Side-chain changes in a nanobody against a MobA-like protein

The starting design is a 122-residue nanobody, modelled against helices and a loop of a MobA-like NTP transferase domain-containing protein from Methylophaga.

Target, possibly one domain of the protein: MALEKVAPIILAAGKSTRFGSNKLLAEVEFKGITQALLLHTLSPWLDVFERVYLVTPKENQLIEEACHSIDHSIEFIKAEQSELGMGHSLAAGVEACHSSQGYLIGLADMPMIEPEILENLVNKLEQGFPIAAPYFEGRRGHPVAFSQIYRDALLALSGDVGAKSILLENEKLIEKVNVKSSSVLTDIDLKSDLSVLS

Starting design: QVQLQESGGGLVQAGGSLRLSCAASGNIFRILLMGWYRQAPGKEREFVASITSNGKIFYADSVKGRFTISRDNAKNTVYLQMNSLKPEDTAVYYCAVPVRQRDPGPRIFAYWGQGTQVTVSS

The two are predicted to dock like this:
Amino acid sequence: MALEKVAPIILAAGKSTRFGSNKLLAEVEFKGITQALLLHTLSPWLDVFERVYLVTPKENQLIEEACHSIDHSIEFIKAEQSELGMGHSLAAGVEACHSSQGYLIGLADMPMIEPEILENLVNKLEQGFPIAAPYFEGRRGHPVAFSQIYRDALLALSGDVGAKSILLENEKLIEKVNVKSSSVLTDIDLKSDLSVLS
Amino acid sequence: QVQLQESGGGLVQAGGSLRLSCAASGNIFRILLMGWYRQAPGKEREFVASITSNGKIFYADSVKGRFTISRDNAKNTVYLQMNSLKPEDTAVYYCAVPVRQRDPGPRIFAYWGQGTQVTVSS
């Protein structure tokens, strides 16, 4: 059976109250295109990966409908216990994946991530680094690449902090990918934030 | 907890060889990989080589063909055979071992040895 080398996982199961029911579905203009925020986030990932694993709430019909034009490129993973925290959502994504090298884990509300950052993080896993993450001016951002050796630890995650405990306890093993853009730190929370995306 | 003891460092002439070892002991459920890193004075720590629990081996480009990593699972020990040594290889060499101490659980603790000095004279 052919395994994916690095499994791209995007977490979209978080609650959002700032745009009404779900900010990921709010239509926004970015780079001359008006579409759901989620689709802006997915675009650079689909430049790099043939298929992306999208971890959603159990009730995900609106998300699937928003992605209908690209549904052949998305593997939807329902996180049955997403209310219990981001750790459960990440574990659900990892459980659904088969990978020979590891996982690239990102957030669904970060539309400014460029494809080159994704490629660089994948390359670090291919070179044998256990963990790789982007850094802007000394601050760790997203997405984060985890080697396959962390699979069992990722599967055991729970609570609201996601993989933060692994990152803290393995900090000296994190290969830093220094970037010149704050895109890796920038999530979109409000409609006014979207007006500055040019 | 877990202790790592490196040994095998020393002073060697360029072109020579050294063999480093690192033994892990203590509260270990599973070792995820065993790796070697090095740090020269005034420089950031850099990756040298690693071997995963399922036997995959990785090398930094600067050491490929000259260094060989191996492990003895019965002794929880990793080795680094360093041949054709260059002055640029001069550094403190550290082993690093991310460990699970419990099953089940998400916690992985990365343990580091105290380091062993390798000095390559020209």
């Amino acid at each position: 059976m052919a395994l994916e080398k690095v499994a791209p996982i995007i977490l979209a199961a978080g609650k959002s109250t700032r745009f009404g029911s779900n900010k990921l579905l709010a239509e926004v203009e970015f780079k001359g295109i008006t579409q759901a925020l989620l689709l802006h986030t997915l675009s650079p990932w689909l430049d790099v990966f043939e298929r992306v694993y999208l971890v959603t709430p159990k009730e995900n019909q609106l998300i699937e409908e928003a992605c209908h034009s690209i549904d052949h490129s998305i593997e939807f993973i329902k996180a049955e216990q997403s209310e219990l925290g981001m750790g459960h959502s990440l574990a659900a994504g990892v459980e659904a994946c088969h990978s020979s090298q590891g996982y690239l884990i990102g957030l669904a509300d970060m539309p400014m991530i460029e494809p080159e950052i994704l490629e660089n993080l994948v390359n670090k896993l291919e070179q044998g680094f256990p963990i790789a993450a982007p850094y802007f001016e000394g601050r760790r951002g997203h997405p984060v690449a985890f080697s396959q050796i962390y699979r069992d630890a990722l599967l055991a995650l729970s609570g609201d902090v996601g993989a933060k405990s692994i990152l803290l306890e393995n900090e000296k093993l994190i290969e830093k990918v220094n970037v010149k853009s704050s895109s890796v730190l920038t999530d979109i929370d409000l409609k006014s934030d979207l007006s500055v995306l040019s | 907890q877990v202790q790592l003891q490196e040994s095998g460092g020393g002073l060697v002439q360029a072109g020579g060889s050294l063999r480093l070892s690192c033994a892990a002991s203590g509260n270990i459920f599973r070792i995820l990989l065993m790796g070697w890193y090095r740090q020269a004075p005034g420089k950031e720590r850099e990756f040298v080589a690693s071997i995963t629990s399922n036997g995959k081996i990785f090398y930094a480009d600067s050491v490929k063909g000259r260094f060989t990593i191996s492990r003895d699972n019965a002794k929880n020990t990793v080795y680094l055979q360093m041949n054709s040594l260059k002055p640029e290889d001069t550094a403190v060499y550290y082993c690093a071992v991310p460990v699970r101490q419990r099953d089940p659980g998400p916690r992985i603790f990365a343990y580091w040895g105290q380091g062993t000095q390798v000095t390559v004279s020209s």

Numbering is sequential along each chain and follows no antibody scheme. Here, every residue numbered above 122 is the target's, and all others are the binder's.

CDR3 lies across two target stretches, Y150 to L157 and E169 to L173. CDR1 meets I149, Y150 and D152, while CDR2 reaches the loop at Q127 and G128. From the framework, F47 touches F129, and Y37 and W112 touch L173.

All structures and outcomes here are computed predictions, not measurements. Each candidate is built on and compared with the reference, the best design so far.

1. S50 in CDR2 grazes G128, and F109 in CDR3 rests against E169. What is the predicted effect of S50N/F109M on binding? Result: Neutral, so the starting design remains the reference. N50 forms a hydrogen bond to the G128 backbone, and M109 keeps the E169 contact. Elsewhere, R100 and P106 settle against D152, while L32 loses Y150. The new hydrogen bond comes with no net gain.

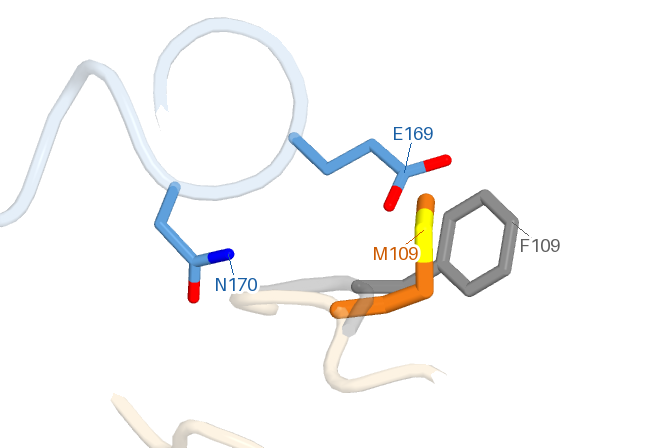
F109M beside target E169 and N170, with the old side chain gray, the new one orange and target residues blue. Here and below, any dashes link polar atoms that lie close in one sampled model; the description keeps to bonds found in a majority of the models.

2. R100 in CDR3 forms a salt bridge with D152. How would you characterise the effect of R100P? Result: Unfavourable: predicted binding suffers greatly, and the change is dropped. The binder has no reliable placement on the target. Proline removes the charge and restricts the backbone, and either could unsettle CDR3.

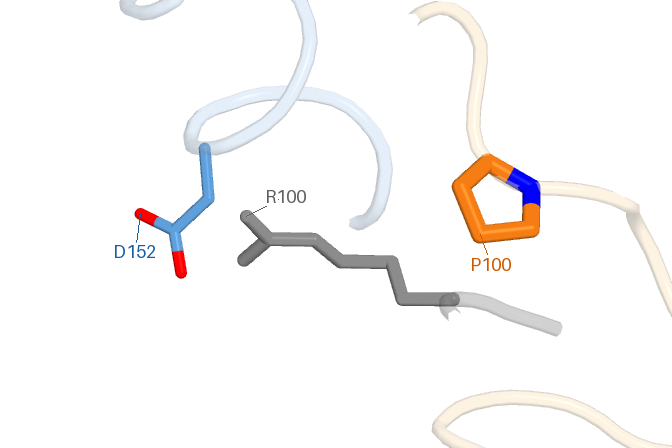
R100P laid onto the reference pose, near target D152.

3. S50 lightly touches G128. A110 in CDR3 sits against N170 and L173, its backbone hydrogen-bonded to that of E169. How does S50Y/A110L fare against the reference? Result: It is predicted to fare far worse and is set aside. No dependable binding arrangement emerges. Both changes add bulk, so crowding is plausible at either site.

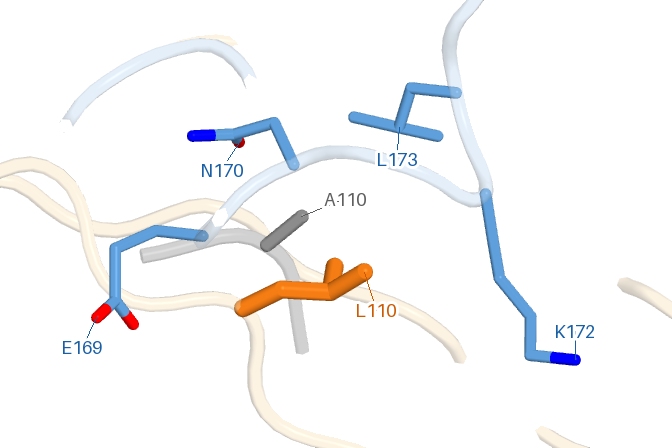
A110L with target E169, N170, K172 and L173.

4. F58 in CDR2 lies against Q127 and G128, and F109 against E169. How is binding affected by F58L/F109P? Result: Very negatively in the prediction, so the reference stands. The binder's position becomes uncertain. Leucine offers less flat surface, and proline may distort the backbone between the hydrogen-bonding residues I108 and A110, but the two effects cannot be separated.

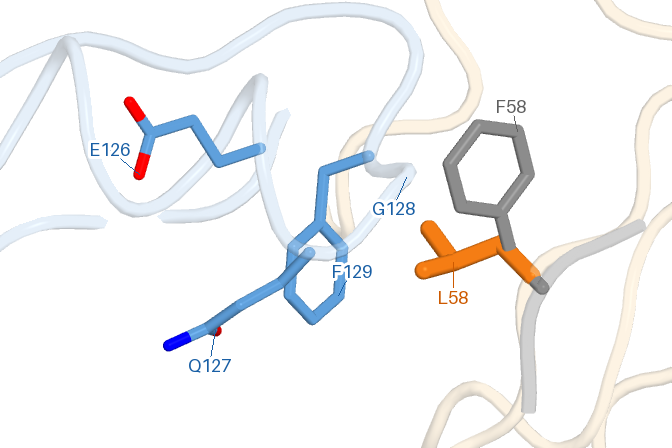
F58L laid onto the reference pose, beside target E126 to F129.

5. I108 in CDR3 nestles against Y150, A153 and N170, with a backbone hydrogen bond to N170. What is the effect of I108R? Result: Strongly negative for predicted binding, and isoleucine stays. The complex cannot be modelled with confidence. A long, charged side chain probably suits this largely nonpolar patch poorly.

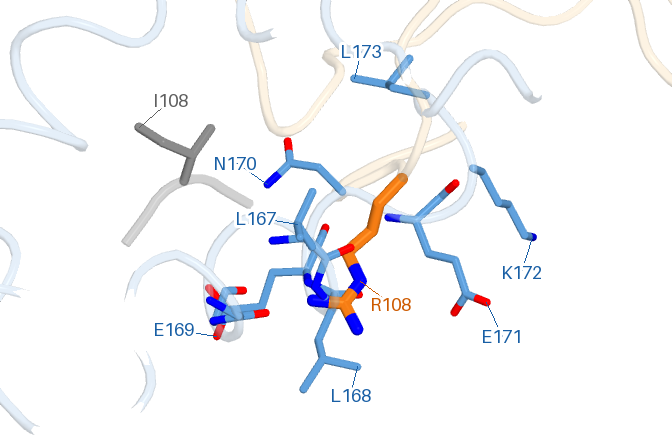
I108R laid onto the reference pose, with target residues including K164, E169 and N170.

6. F58 covers Q127 and G128, while R100 pairs with the charge of D152. How would you characterise F58S/R100F? Result: Favourable: predicted binding improves, and this candidate becomes the reference. S58 only skims the loop, while F100 lies against D152 and A153. A ring against the helix may more than repay the lost salt bridge, though this pair alone cannot assign the credit.

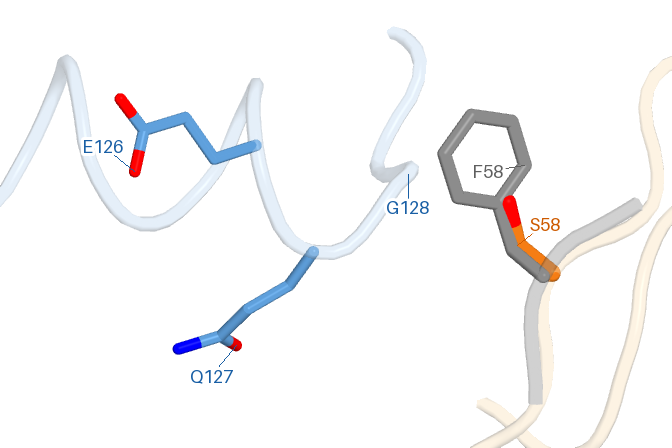
F58S beside target E126, Q127 and G128.

7. F100 now rests on D152 and A153. How does F100H fare against the reference? Result: It fares far worse in the prediction, and phenylalanine is kept. No trustworthy pose is found. Histidine is also aromatic, but smaller and more polar, which suggests that a ring alone is not enough.

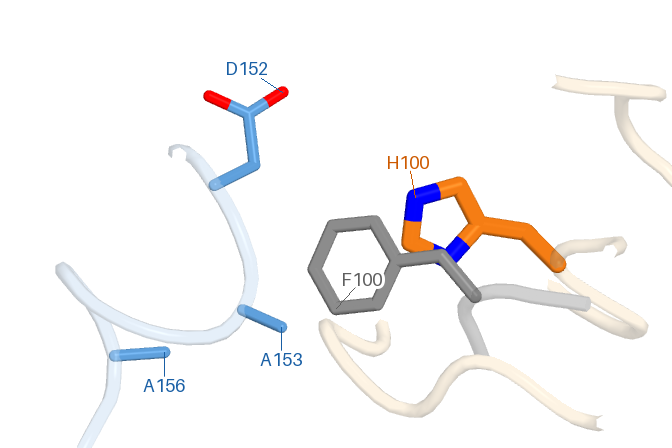
F100H with target D152, A153 and A156.

8. R30 in CDR1 makes a salt bridge with D152, and S58 just brushes Q127 and G128. How is binding affected by R30Y/S58N? Result: Negatively, as modelled, and neither change is kept. N58 hydrogen-bonds to the Q127 backbone, but Y30 finds no lasting partner and F100 loses D152. The losses around D152 may outweigh the new bond.

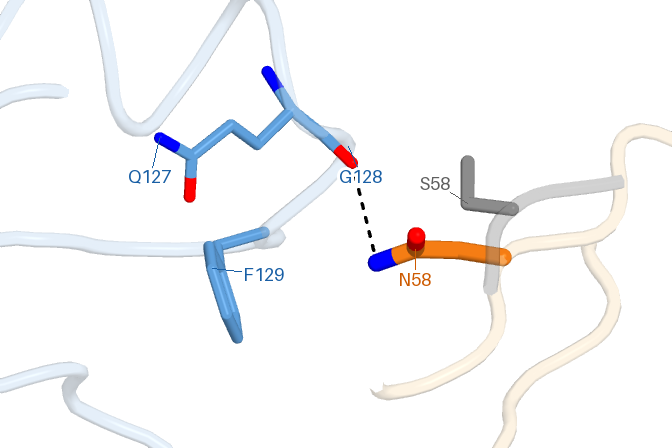
S58N beside target Q127, G128 and F129.

9. L32 in CDR1 contacts I149 and Y150, while A96 at the base of CDR3 scarcely reaches L173. What is the effect of L32I/A96D? Result: Strongly negative for computed binding, so the reference holds. The binder cannot be placed reliably. A charge near nonpolar L173 may be costly, as may isoleucine's branching next to the backbone.

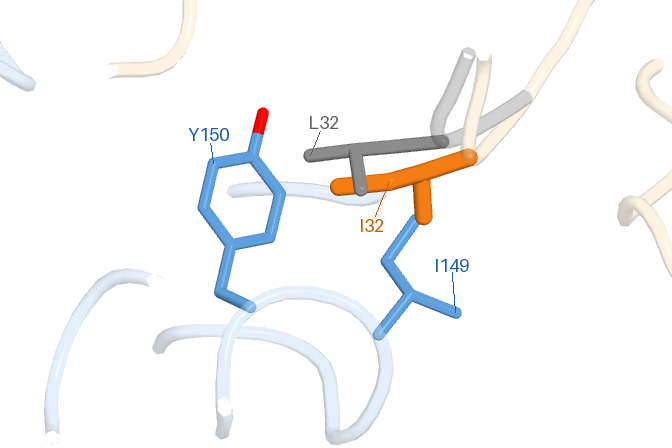
L32I laid onto the reference pose, by target I149 and Y150.

10. P106 in CDR3 leans on A156. How would you characterise P106S? Result: Unfavourable: predicted binding suffers badly, and proline stays. S106 makes no consistent contact. F100 also loses A153 and T52 loses I149, although framework R45 now meets K172. Proline probably supplies both a nonpolar contact and stiffness that positions the loop.

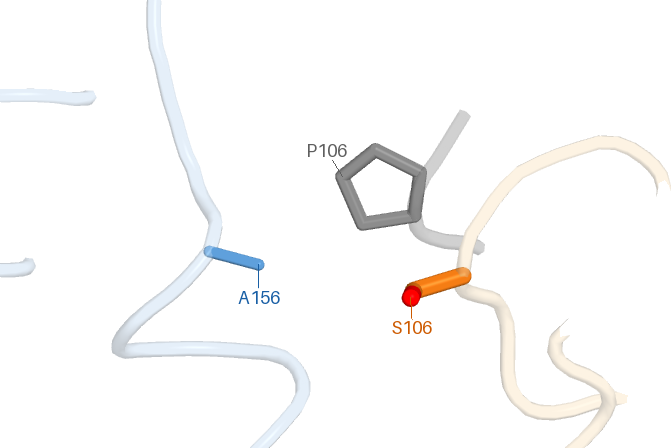
P106S near target A156.

11. R107 in CDR3 lies along E169 and forms a salt bridge with it. I108 touches Y150, A153 and I166 and keeps its backbone bond to N170. How does R107L/I108F fare? Result: It is predicted to fare far worse than the reference and is discarded. Its pose is unresolved. The missing charge pair, a rigid ring crowding the Y150 patch, or both could be responsible.

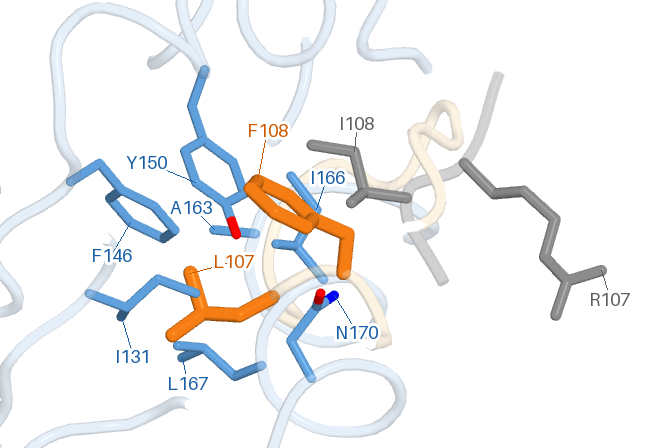
R107L/I108F laid onto the reference pose, with target residues including Y150, I166 and N170.

12. S58 makes only glancing contact with Q127 and G128. How is binding affected by S58F? Result: Very positively in the prediction, and this is the new reference. The ring again covers both residues, probably because glycine leaves the backbone open to a flat side chain. Only R100F now differs from the start, so the gain in candidate 6 appears to come from R100F, despite F58S.

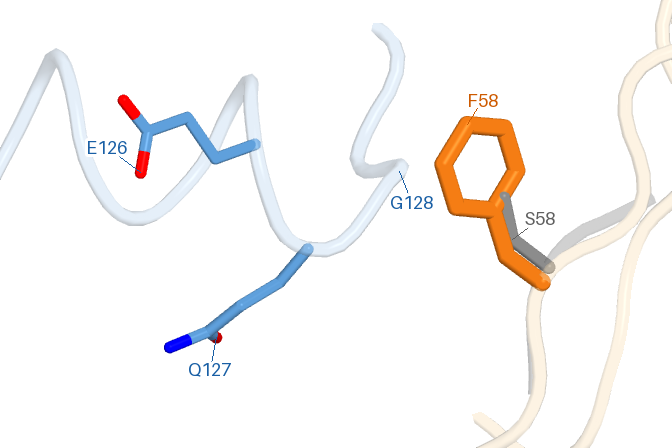
S58F beside target E126, Q127 and G128.

13. F100 contacts D152 and A153, and P106 contacts A156. What is the effect of F100N/P106R? Result: Strongly negative for modelled binding, and both changes are dropped. No convincing complex forms in the model. Two nonpolar side chains facing one helix become polar or charged, and candidates 7 and 10 suggest that either loss could matter.

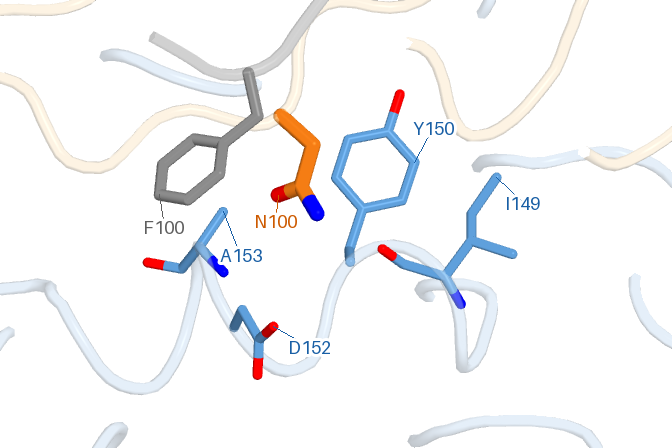
F100N laid onto the reference pose, with target I149, Y150, D152 and A153.

14. P98 in CDR3 sits against L173. How would you characterise P98A? Result: Unfavourable: predicted binding falls sharply, so proline remains. A98 only grazes I149, Y150 and L173. The R30 salt bridge to D152 and the T52 contact with I149 disappear, as does a close approach of like charges between R45 and K172. Such scattered effects suggest that proline helps set how the binder sits.

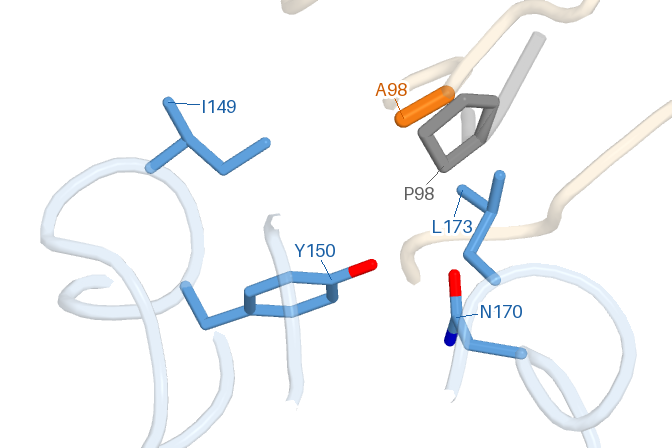
P98A with target I149, Y150, N170 and L173.

15. F109 touches E169, while A110 bonds to the E169 backbone and fits against N170 and L173. How does F109K/A110Q fare? Result: Far worse than the reference, by prediction, and it is not kept. The pose is uncertain, although lysine could in principle pair with E169. As in candidate 3, position 110 may lack room, but neither candidate tests that alone.

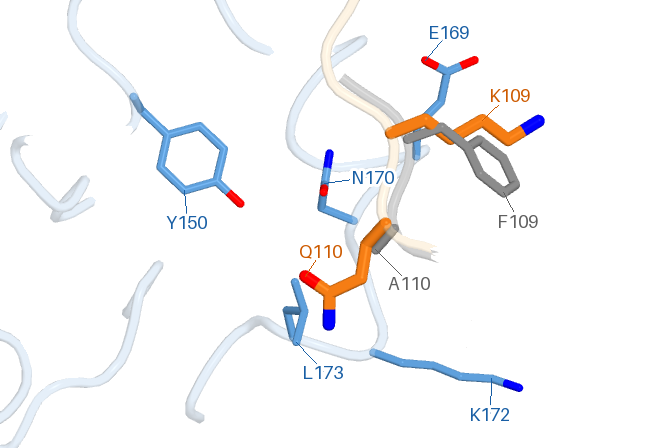
F109K/A110Q laid onto the reference pose, with target residues including E169, N170 and L173.

16. R30 forms its salt bridge with D152. I108 rests on Y150 and A153, with a backbone bond to N170. How is binding affected by R30S/I108M? Result: Positively, as computed, and this becomes the reference. S30 has no stable contact, while M108 keeps Y150 and the N170 bond but not A153. P98 gains I149 as T52 loses it. Flexible methionine may let CDR3 settle better, but the contacts do not clearly explain the gain, and neither change is isolated.

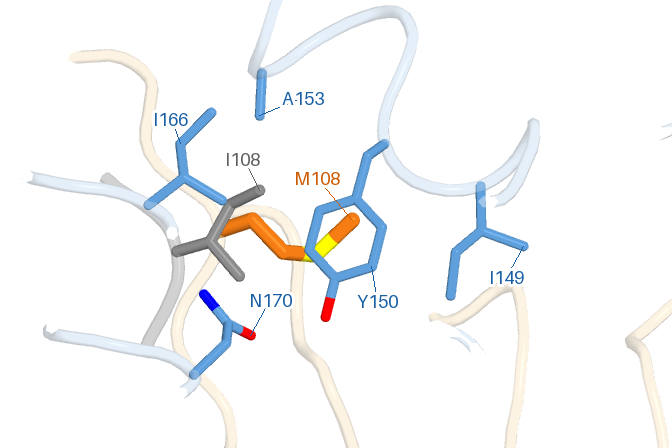
I108M with target I149, Y150, A153, I166 and N170.

17. R102 in CDR3 is in faint contact with D152, and F109 lies against E169. What is the effect of R102P/F109L? Result: Negative for predicted binding, so the reference is unchanged. P102 has no regular partner, and L109 still meets E169. P98 loses I149, and A110 loses a backbone hydrogen bond to N170, suggesting that one or both changes shift CDR3.

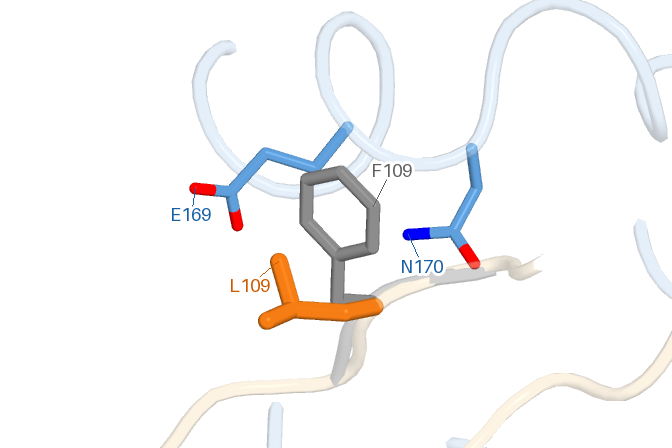
F109L beside target E169 and N170.

The best design overall is candidate 16, carrying R30S/R100F/I108M. It is predicted to bind far better than the start, with a confidently modelled interface.

Final design: QVQLQESGGGLVQAGGSLRLSCAASGNIFSILLMGWYRQAPGKEREFVASITSNGKIFYADSVKGRFTISRDNAKNTVYLQMNSLKPEDTAVYYCAVPVFQRDPGPRMFAYWGQGTQVTVSS

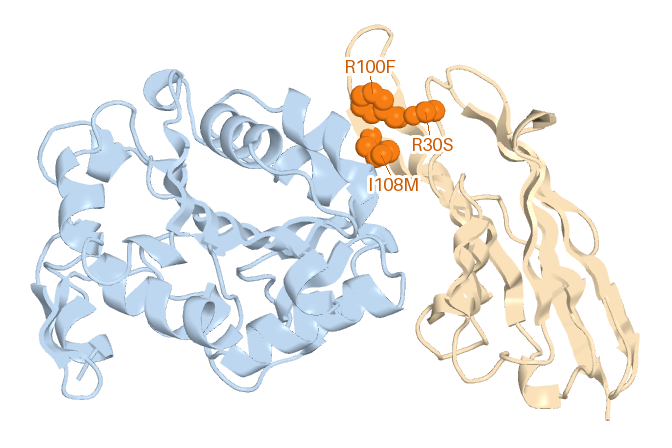
The final complex, with the target pale blue, the binder pale orange and the R30S/R100F/I108M side chains as orange spheres.

The predictions favour a binder that lays nonpolar side chains against this target and preserves the shape of CDR3. The clearest preferences are phenylalanine at 58 over Q127 and G128, phenylalanine at 100 against D152 and A153, and prolines at 98 and 106. Position 108 suits a nonpolar, nonaromatic chain beside Y150, either isoleucine or, together with S30, methionine.

Paired changes suggest, less firmly, keeping A110 small where its backbone meets E169 and N170, keeping R107 for its salt bridge to E169, and retaining L32 and F109. L33, Y37, F47 and W112 complete the nonpolar surface but are untested.

The predictions argue against proline or histidine at 100, arginine at 108, serine at 58, and replacing either contacting proline. They give no reason to chase polar contacts for their own sake: neither candidate with a new asparagine hydrogen bond improves, and the best design gives up both original salt bridges to D152.